# Minibinder substitutions against a plasmid stabilization system protein

The target was a plasmid stabilization system protein from Alphaproteobacteria.

Target sequence: MRTLAVRLSEQAIRDLTEIGRFIADLSGSTDVALGFTDRIKARCMKIGNAPRGGVARSDLGEGIRLVPFERSTVILYRIFDAEIVVVNVFYGGKDYASIMGGAQDDDL

Starting binder sequence: MNSKEKLKKYKKKYPKIFEEFEKEIKGKSKEEIKAILEKYDNLVDKEIEEAKDTEEIFNLLVVELILFFIALEQIKKNQ

Backbone model:
């Protein structure tokens, strides 16, 4: 099985920025925030080693797959041609099903 | 690598942005520091848009986190 490259969508980048700041602000600790960033980077990159390892969640969107990360985080991604695209990262037990359903524009 | 060494690594890799940011926020109010941070975040976001791979994007996300911590530290000093 081929290892696929992992790319971040613009929305996933915004999600990661917001999460990093939230953790930095809440903890007041560079160690905590940087540690989280290192670990979630490693998890995102690991998706490429087993692209179909995530749970299929077509209810969240066509081709969407989900992997959990630590107790409070889920990573949503899609297999696009020969690469993985991380489409969202949700932190803190957010109701991502409602966010994805309400935010989806066209089904076309 | 511990977080202190990691900070040192990133300041070495991106020296201009951290040096300029630290100079600009010195002596500024909390509201001014927040506005300056937003400006630098936009600059880093532009670099992220031009990044060629995911590794570089994560490096730039770390840069944004470090800027945020520098801002918090300066705000505490001003109180």
């Amino acid at each position: 099985m081929r290892t696929l490259a992992v790319r971040l969508s613009e929305q996933a980048i915004r999600d990661l920025t917001e999460i990093g700041r939230f953790i930095a602000d809440l903890s007041g600790s560079t160690d905590v925030a940087l540690g989280f960033t290192d670990r979630i980077k490693a998890r995102c990159m690991k998706i490429g080693n087993a692209p179909r390892g995530g749970v299929a969640r077509s209810d969240l969107g066509e081709g969407i797959r989900l992997v959990p990360f630590e107790r409070s985080t889920v990573i949503l991604y899609r297999i696009f041609d020969a690469e993985i695209v991380v489409v969202n990262v949700f932190y803190g037990g957010k109701d991502y099903a409602s966010i994805m359903g309400g935010a989806q524009d066209d089904d076309l | 690598m511990n977080s202190k060494e990691k900070l040192k690594k990133y300041k070495k890799k991106y020296p201009k942005i951290f040096e300029e940011f630290e100079k600009e926020i010195k002596g500024k109010s909390k509201e001014e520091i927040k506005a300056i941070l937003e400006k630098y975040d936009n600059l880093v976001d532009k670099e992220i848009e031009e990044a060629k791979d995911t590794e570089e994007i994560f490096n730039l996300l770390v840069v944004e986190l470090i800027l945020f911590f520098i801002a918090l530290e300066q705000i505490k000093k001003n109180q």

All structures here were computed, and the binding outcomes were predicted from them rather than measured.

## The contact face of binder helix 4

With phenylalanine 58 changed to aspartate, the binder's predicted engagement with the target fell far below that of the starting design. Phe58, on helix 4, had rested against target Leu8, Leu16 and Lys41, whereas the variant could not be placed reliably on the target. A short, charged side chain was probably a poor match for the two leucines.

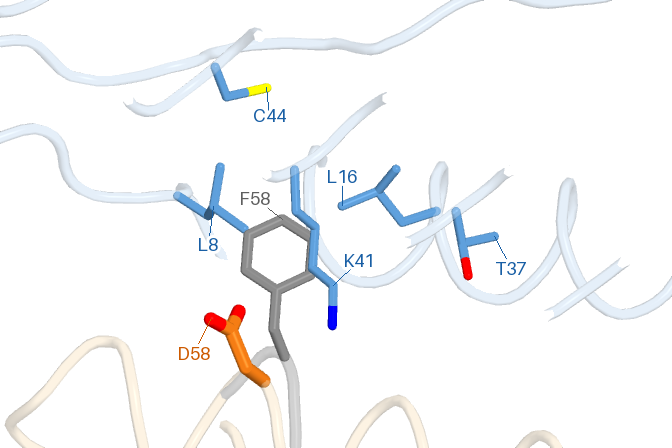
Phenylalanine 58 to aspartate, with the old side chain in gray, the new one in orange, and target residues including Leu8, Leu16 and Lys41 in blue. Each close-up shows one of several predicted models, with close polar atoms joined by dashes; the discussion ignores those that don't recur across predictions.

Computed against the running best, still the starting design, phenylalanine 69 to leucine was strongly negative for binding. The ring had touched target Ala24, Ser29, Thr30 and Ala33. Leucine kept only Ala24 and Thr30, and binder Thr54 lost its packing against target Leu8. These losses alone did not establish why the drop was so large.

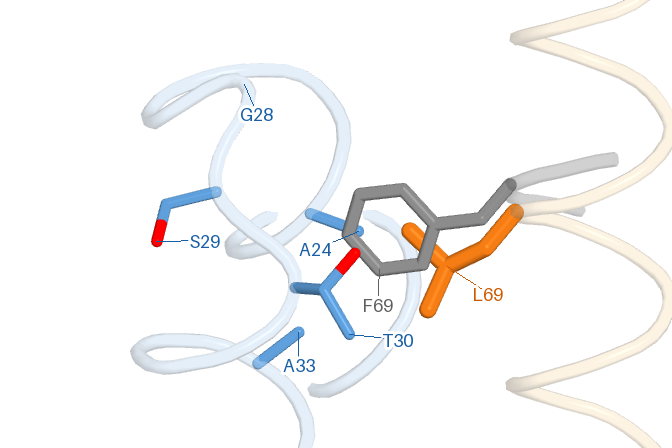
Phenylalanine 69 to leucine, beside target Ala24, Ser29, Thr30 and Ala33.

For the binder with leucine 65 changed to serine, modeled association was heavily disfavored relative to the running best. Leu65 had covered target Gly20, Ala33 and Leu34, and no dependable binding arrangement emerged with serine. A small polar group presumably could not fill the space over these nonpolar residues.

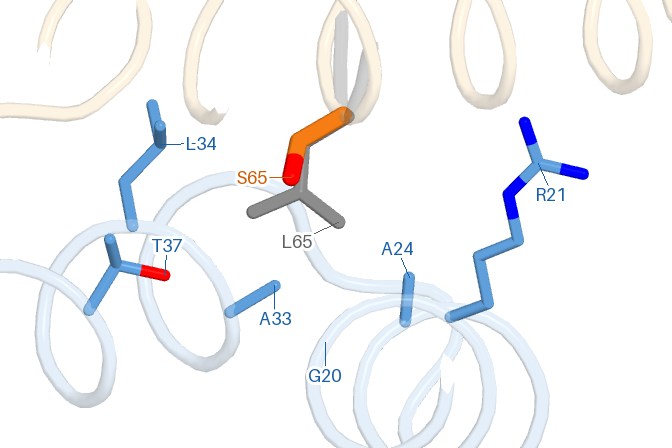
Leucine 65 to serine, overlaid on the earlier design's pose near target Gly20, Ala33 and Leu34.

With glutamate 64 changed to lysine, the binder was expected to bind more tightly. Glu64 had formed a hydrogen bond to target Thr17, while Lys64 made one through its backbone to target Arg21. Binder Phe58 also gained packing against target Cys44, as did binder Leu65 against Arg21. Since lysine and arginine are both positive, the benefit more plausibly came from altered seating of the helix than from attraction between them. This variant became the running best.

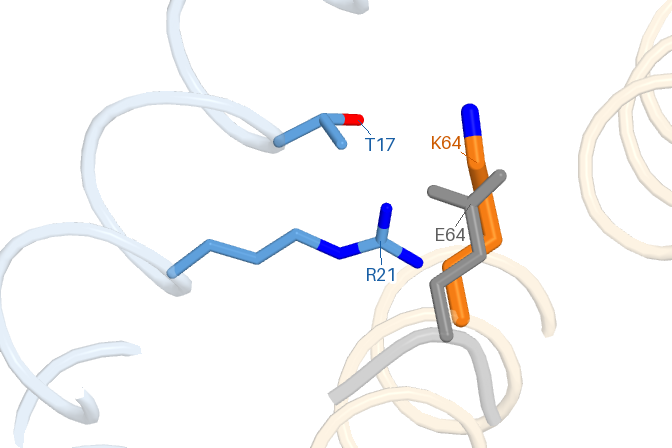
Glutamate 64 to lysine, beside target Thr17 and Arg21.

The variant combining glutamate 49 to lysine with phenylalanine 69 to valine was predicted to show stronger binding than the running best. On helix 3, Glu49 had made no consistent contact, and Lys49 just grazed target Glu10, perhaps offering a more suitable charge. Val69 only brushed target Ala24 and Thr30, so broad coverage by a ring was evidently dispensable here. Neither substitution could be credited alone, and the contacts did not explain the contrast with leucine at 69. Both were carried forward with Lys64 in the new running best.

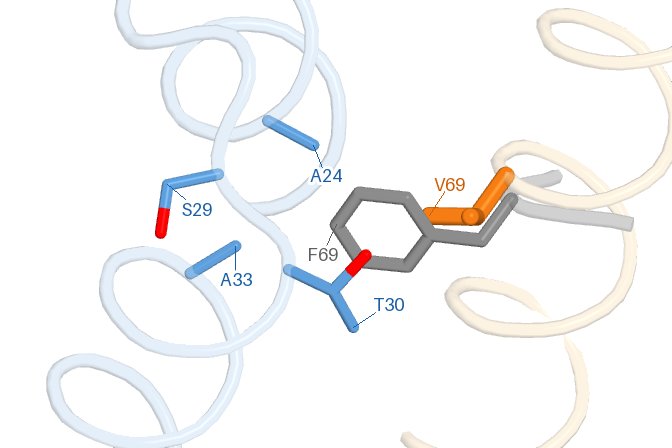
Phenylalanine 69 to valine, near target Ala24, Ser29, Thr30 and Ala33.

## The central contacts and the binder's N-terminal end

Changing leucine 61 to phenylalanine weakened the predicted engagement with the target. Leu61 had lain against target Leu16. The ring kept that contact and also reached target Thr17 and Thr37, but binder Thr54 no longer packed against target Leu8. The added bulk may have disturbed the fit further along helix 4.

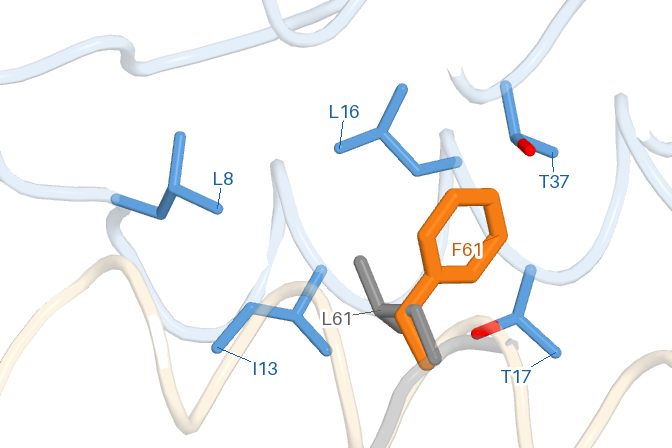
Leucine 61 to phenylalanine, among target Leu8, Leu16, Thr17 and Thr37.

The computed effect of serine 3 to glycine together with phenylalanine 58 to leucine was strongly negative for binding. On helix 1, Gly3 kept its backbone hydrogen bond to target Asp31 but lacked serine's side-chain bond to it and the packing against Thr30 and Asp31. Leu58 retained target Leu8 and Lys41 and reached Met45, while losing Leu16 and Cys44. Either reduction in size could have been responsible, and new packing of binder Lys6 against target Asp38 did not compensate.

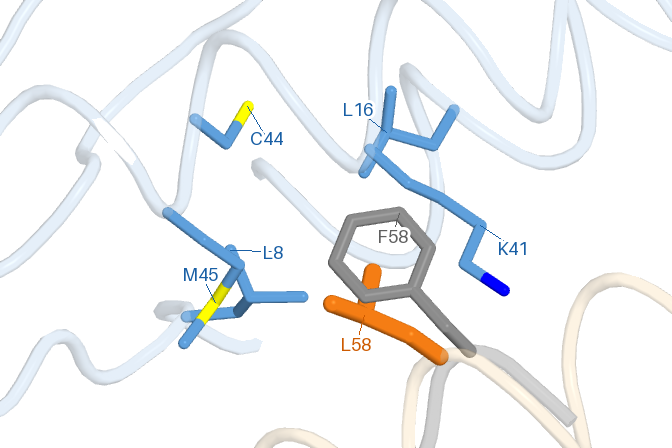
Phenylalanine 58 to leucine, among target Leu8, Leu16, Lys41, Cys44 and Met45.

For the binder carrying asparagine 2 to histidine and leucine 65 to proline, predicted association was far less favorable than for the running best. His2 lost a faint contact with target Asp31. Of the four target residues under Leu65 (Gly20, Arg21, Ala33 and Leu34), proline retained only Ala33. Contacts also shifted elsewhere, with binder Tyr10 replacing Lys6 against target Leu34. Proline tends to disrupt helices, making it the likelier cause, although it was not tested alone.

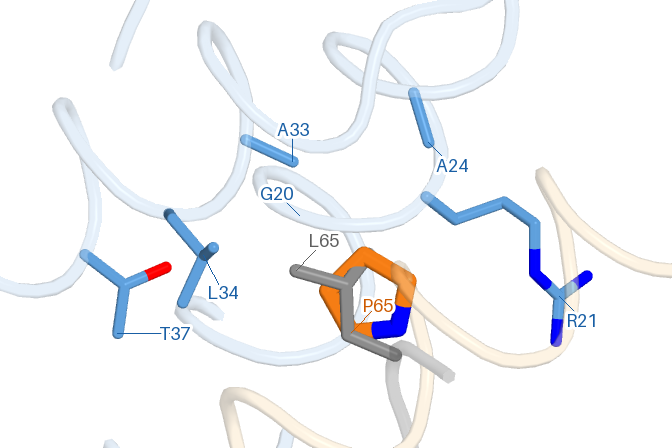
Leucine 65 to proline, near target Gly20, Arg21, Ala33 and Leu34.

## Around target Lys41 and Arg21

With glutamate 55 changed to aspartate, the binder was expected to bind about as tightly as the running best. Both acids formed a salt bridge with target Lys41, suggesting that the pairing tolerated a shorter side chain. Glutamate was retained.

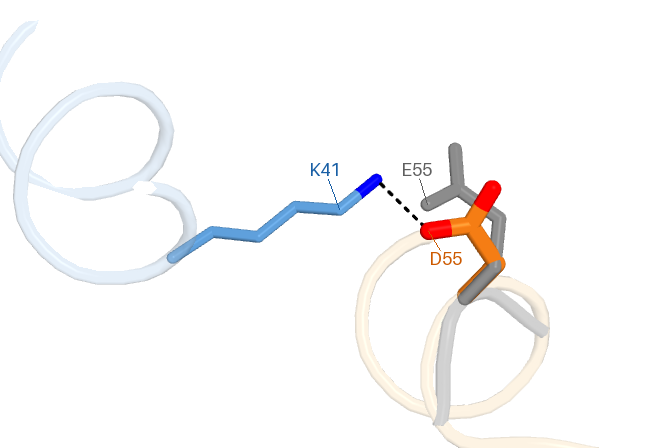
Glutamate 55 to aspartate, beside target Lys41.

The variant with aspartate 41 changed to tryptophan and leucine 72 to histidine was predicted to show weaker binding than the running best. Trp41 exchanged a salt bridge with target Arg21 for packing against Thr17 and Arg21, while position 72 still only skimmed target Asp25. Binder Lys64 moved its hydrogen bonding from Arg21 to Thr17, and Leu65 lost contact with Arg21. Disruption around that arginine was a plausible cause, but the two substitutions were not separated.

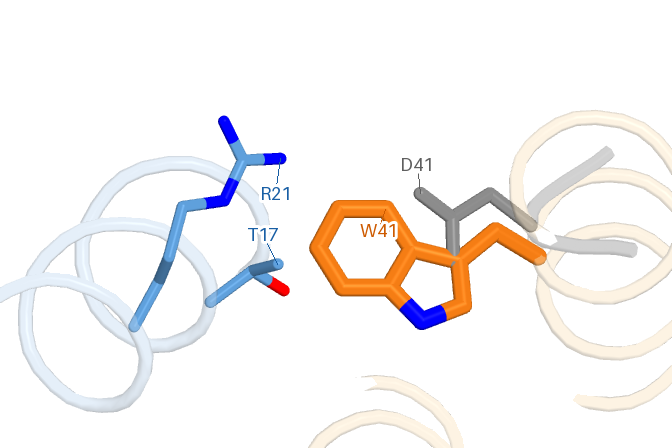
Aspartate 41 to tryptophan, beside target Thr17 and Arg21.

After phenylalanine 68 was changed to tyrosine, modeled engagement remained about steady. Phe68 had lain across target Arg21, Ala24 and Asp25. Tyrosine lost Ala24 but kept the other two and added a hydrogen bond to Asp25. The preserved ring seemed to matter more than the extra bond, and the running best was unchanged.

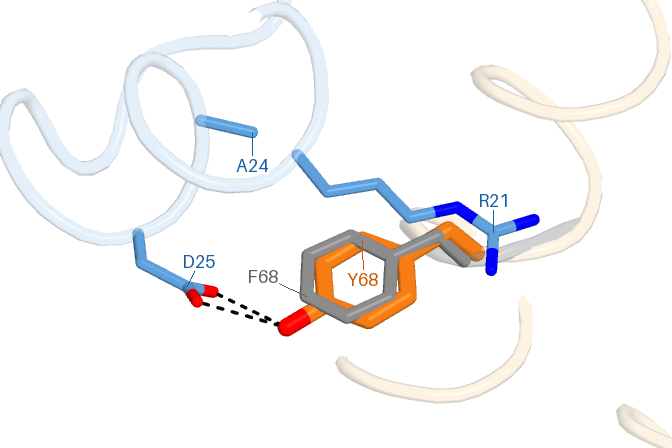
Phenylalanine 68 to tyrosine, near target Arg21, Ala24 and Asp25.

Computed against the running best, lysine 64 to phenylalanine was negative for binding. Phe64 preserved lysine's packing against target Thr17 and its backbone hydrogen bond to Arg21, and also leaned on that arginine. However, binder Leu65 lost Arg21 and binder Thr54 lost target Leu8. The ring may have gained its contact at the expense of the overall fit.

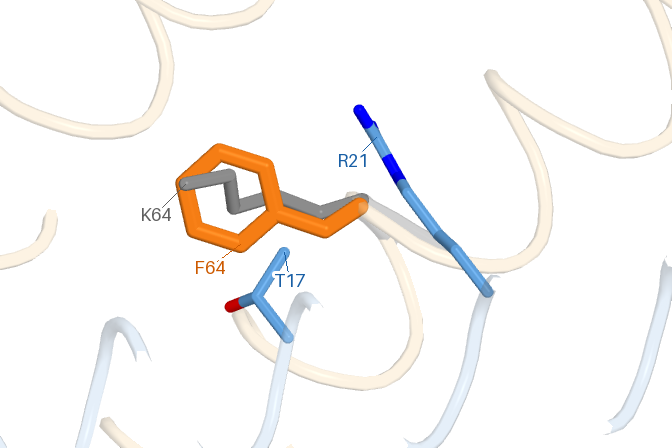
Lysine 64 to phenylalanine, beside target Thr17 and Arg21.

## Along binder helices 3 and 4

For the binder carrying valine 62 to tyrosine and lysine 64 to glutamine, modeled association was disfavored relative to the running best. Val62 had scarcely reached target Leu34 and Thr37. Tyrosine packed against both and against Asp38, hydrogen bonding to that aspartate's backbone and side chain. Gln64 kept the backbone bond to target Arg21 but lost the packing against Thr17. The mostly richer contacts did not explain the decline, which could not be assigned to either substitution.

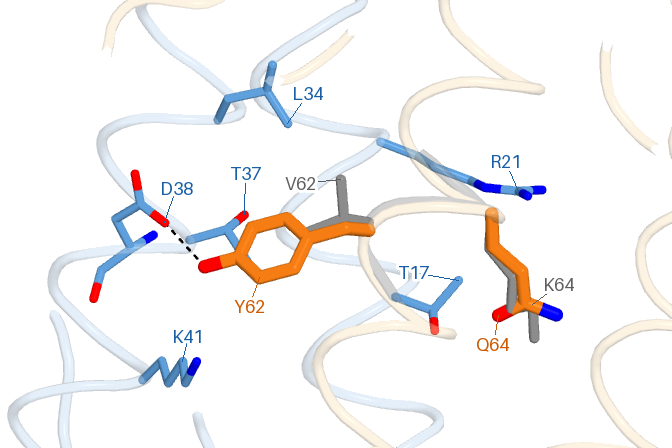
Valine 62 to tyrosine and lysine 64 to glutamine, with target Thr17, Arg21, Leu34, Thr37 and Asp38.

With leucine 37 changed to glutamine and isoleucine 57 to lysine, the binder was expected to bind less tightly. Position 37 stayed in marginal contact with target Arg21. Ile57 had sat against target Ile13, which lysine hardly reached, and binder Lys64 now lay near the like charge of Arg21. Loss of the nonpolar pairing with Ile13 was a reasonable explanation, though Gln37 may have contributed.

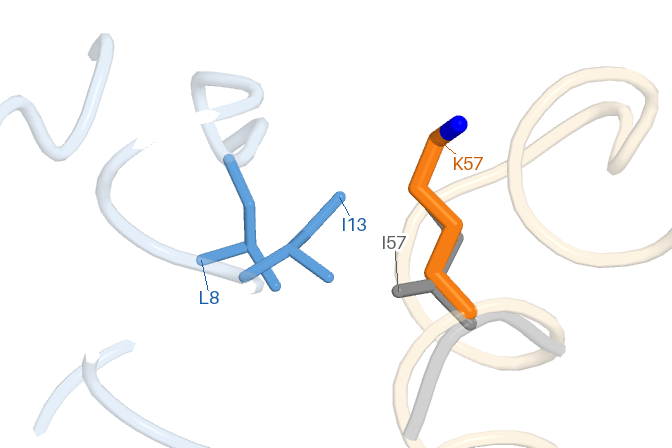
Isoleucine 57 to lysine, near target Leu8 and Ile13.

The phenylalanine 68 to glutamate variant was predicted to show much weaker binding than the running best. Glutamate formed a salt bridge with target Arg21, but gave up the ring's packing against Ala24 and Asp25 and placed a negative charge near Asp25. Binder Lys64 also lost its hydrogen bond to Arg21, and Leu65 its packing there. Repulsion and lost coverage probably outweighed the new bridge.

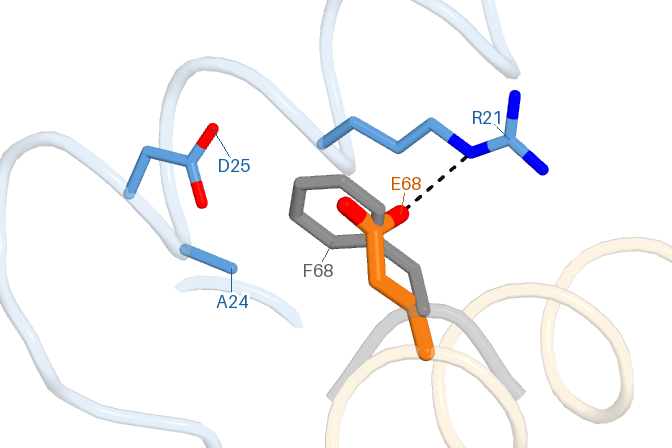
Phenylalanine 68 to glutamate, near target Arg21, Ala24 and Asp25.

When lysine 6 was changed to phenylalanine and leucine 61 to arginine, predicted engagement faded sharply. Lys6 had touched target Leu34 and formed a salt bridge with Asp38, while Leu61 had met target Leu16. The variant yielded no trustworthy model of the complex. Removing the bridge, placing a charge against a leucine, or both could have accounted for this.

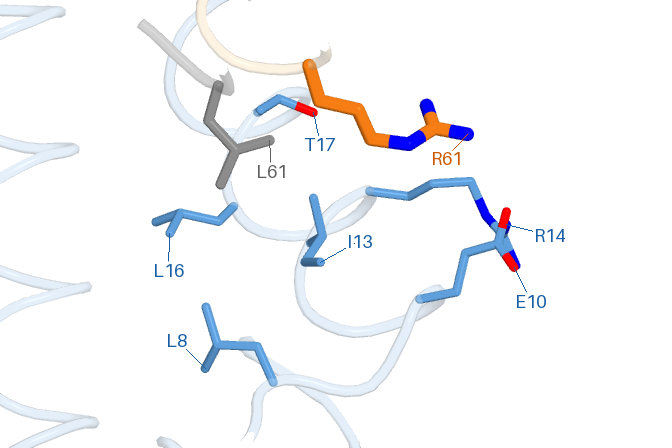
Leucine 61 to arginine, among target Ile13, Arg14, Leu16 and Thr17.

The computed outcome of glutamate 55 to histidine with phenylalanine 58 to methionine was negative for binding. His55 lost the salt bridge to target Lys41 and found no lasting replacement. Met58 kept target Leu8 and Lys41 but not Leu16 or Cys44. Either loss could have mattered, and methionine, like leucine, appeared to cover this patch less fully than the ring.

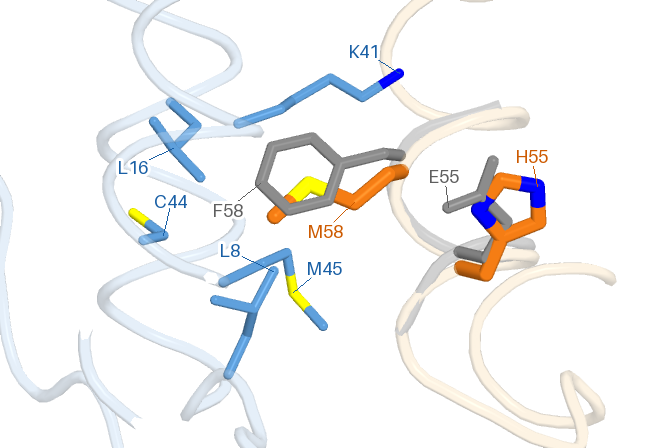
Phenylalanine 58 to methionine and glutamate 55 to histidine, with target Leu8, Leu16, Lys41 and Cys44.

For the binder with leucine 37 changed to histidine, predicted association was on par with the running best. Both side chains only grazed target Arg21, consistent with a peripheral position. The hydrogen bond from binder Lys64 to Arg21 disappeared, as did packing of binder Leu65 against Arg21 and Phe68 against target Asp25, so these contacts were apparently not essential. The substitution was not kept.

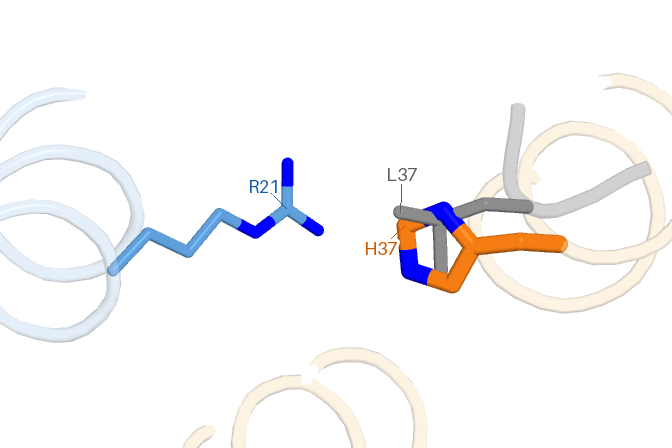
Leucine 37 to histidine, beside target Arg21.

## The whole interface

The best design overall carried glutamate 49 to lysine, glutamate 64 to lysine and phenylalanine 69 to valine. It was predicted to bind far better than the starting design, and its interface was modeled with confidence.

Final binder sequence: MNSKEKLKKYKKKYPKIFEEFEKEIKGKSKEEIKAILEKYDNLVDKEIKEAKDTEEIFNLLVVKLILFVIALEQIKKNQ

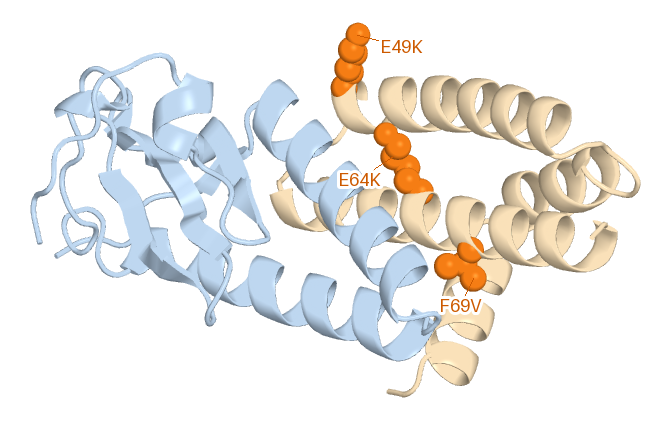
The final complex, with the target in pale blue, the binder in pale orange and the side chains that differ from the start as orange spheres.

The predictions favored a nonpolar face on binder helix 4. It placed phenylalanine at 58 against target Leu8, Leu16, Lys41 and Cys44, and leucine at 65 over target Gly20, Ala33 and Leu34. An aromatic ring at 68, either phenylalanine or tyrosine, covered target Arg21 and Asp25. Medium-sized aliphatic residues suited position 61 against target Leu16 and, on less direct evidence, position 57 against target Ile13. Binder Ile48 also met Ile13, and binder Thr54 bonded to the backbone of target Val6, but neither was varied.

Around that face, the favored design kept an acid of either length at 55 for target Lys41, Asp41 for target Arg21, Lys6 for target Asp38 and Ser3 for target Asp31. The last three were changed only in paired substitutions. Lysine was the preferred residue among those tried at 64, while Lys49 and Val69 were supported only as a pair.

The predictions argued against acids at 58 or 68, serine or proline at 65, phenylalanine at 61 or 64 and, in the starting background, leucine at 69. More tentatively, they disfavored positive charges at 57 or 61. Extra contacts from a larger side chain were not by themselves enough to improve predicted binding.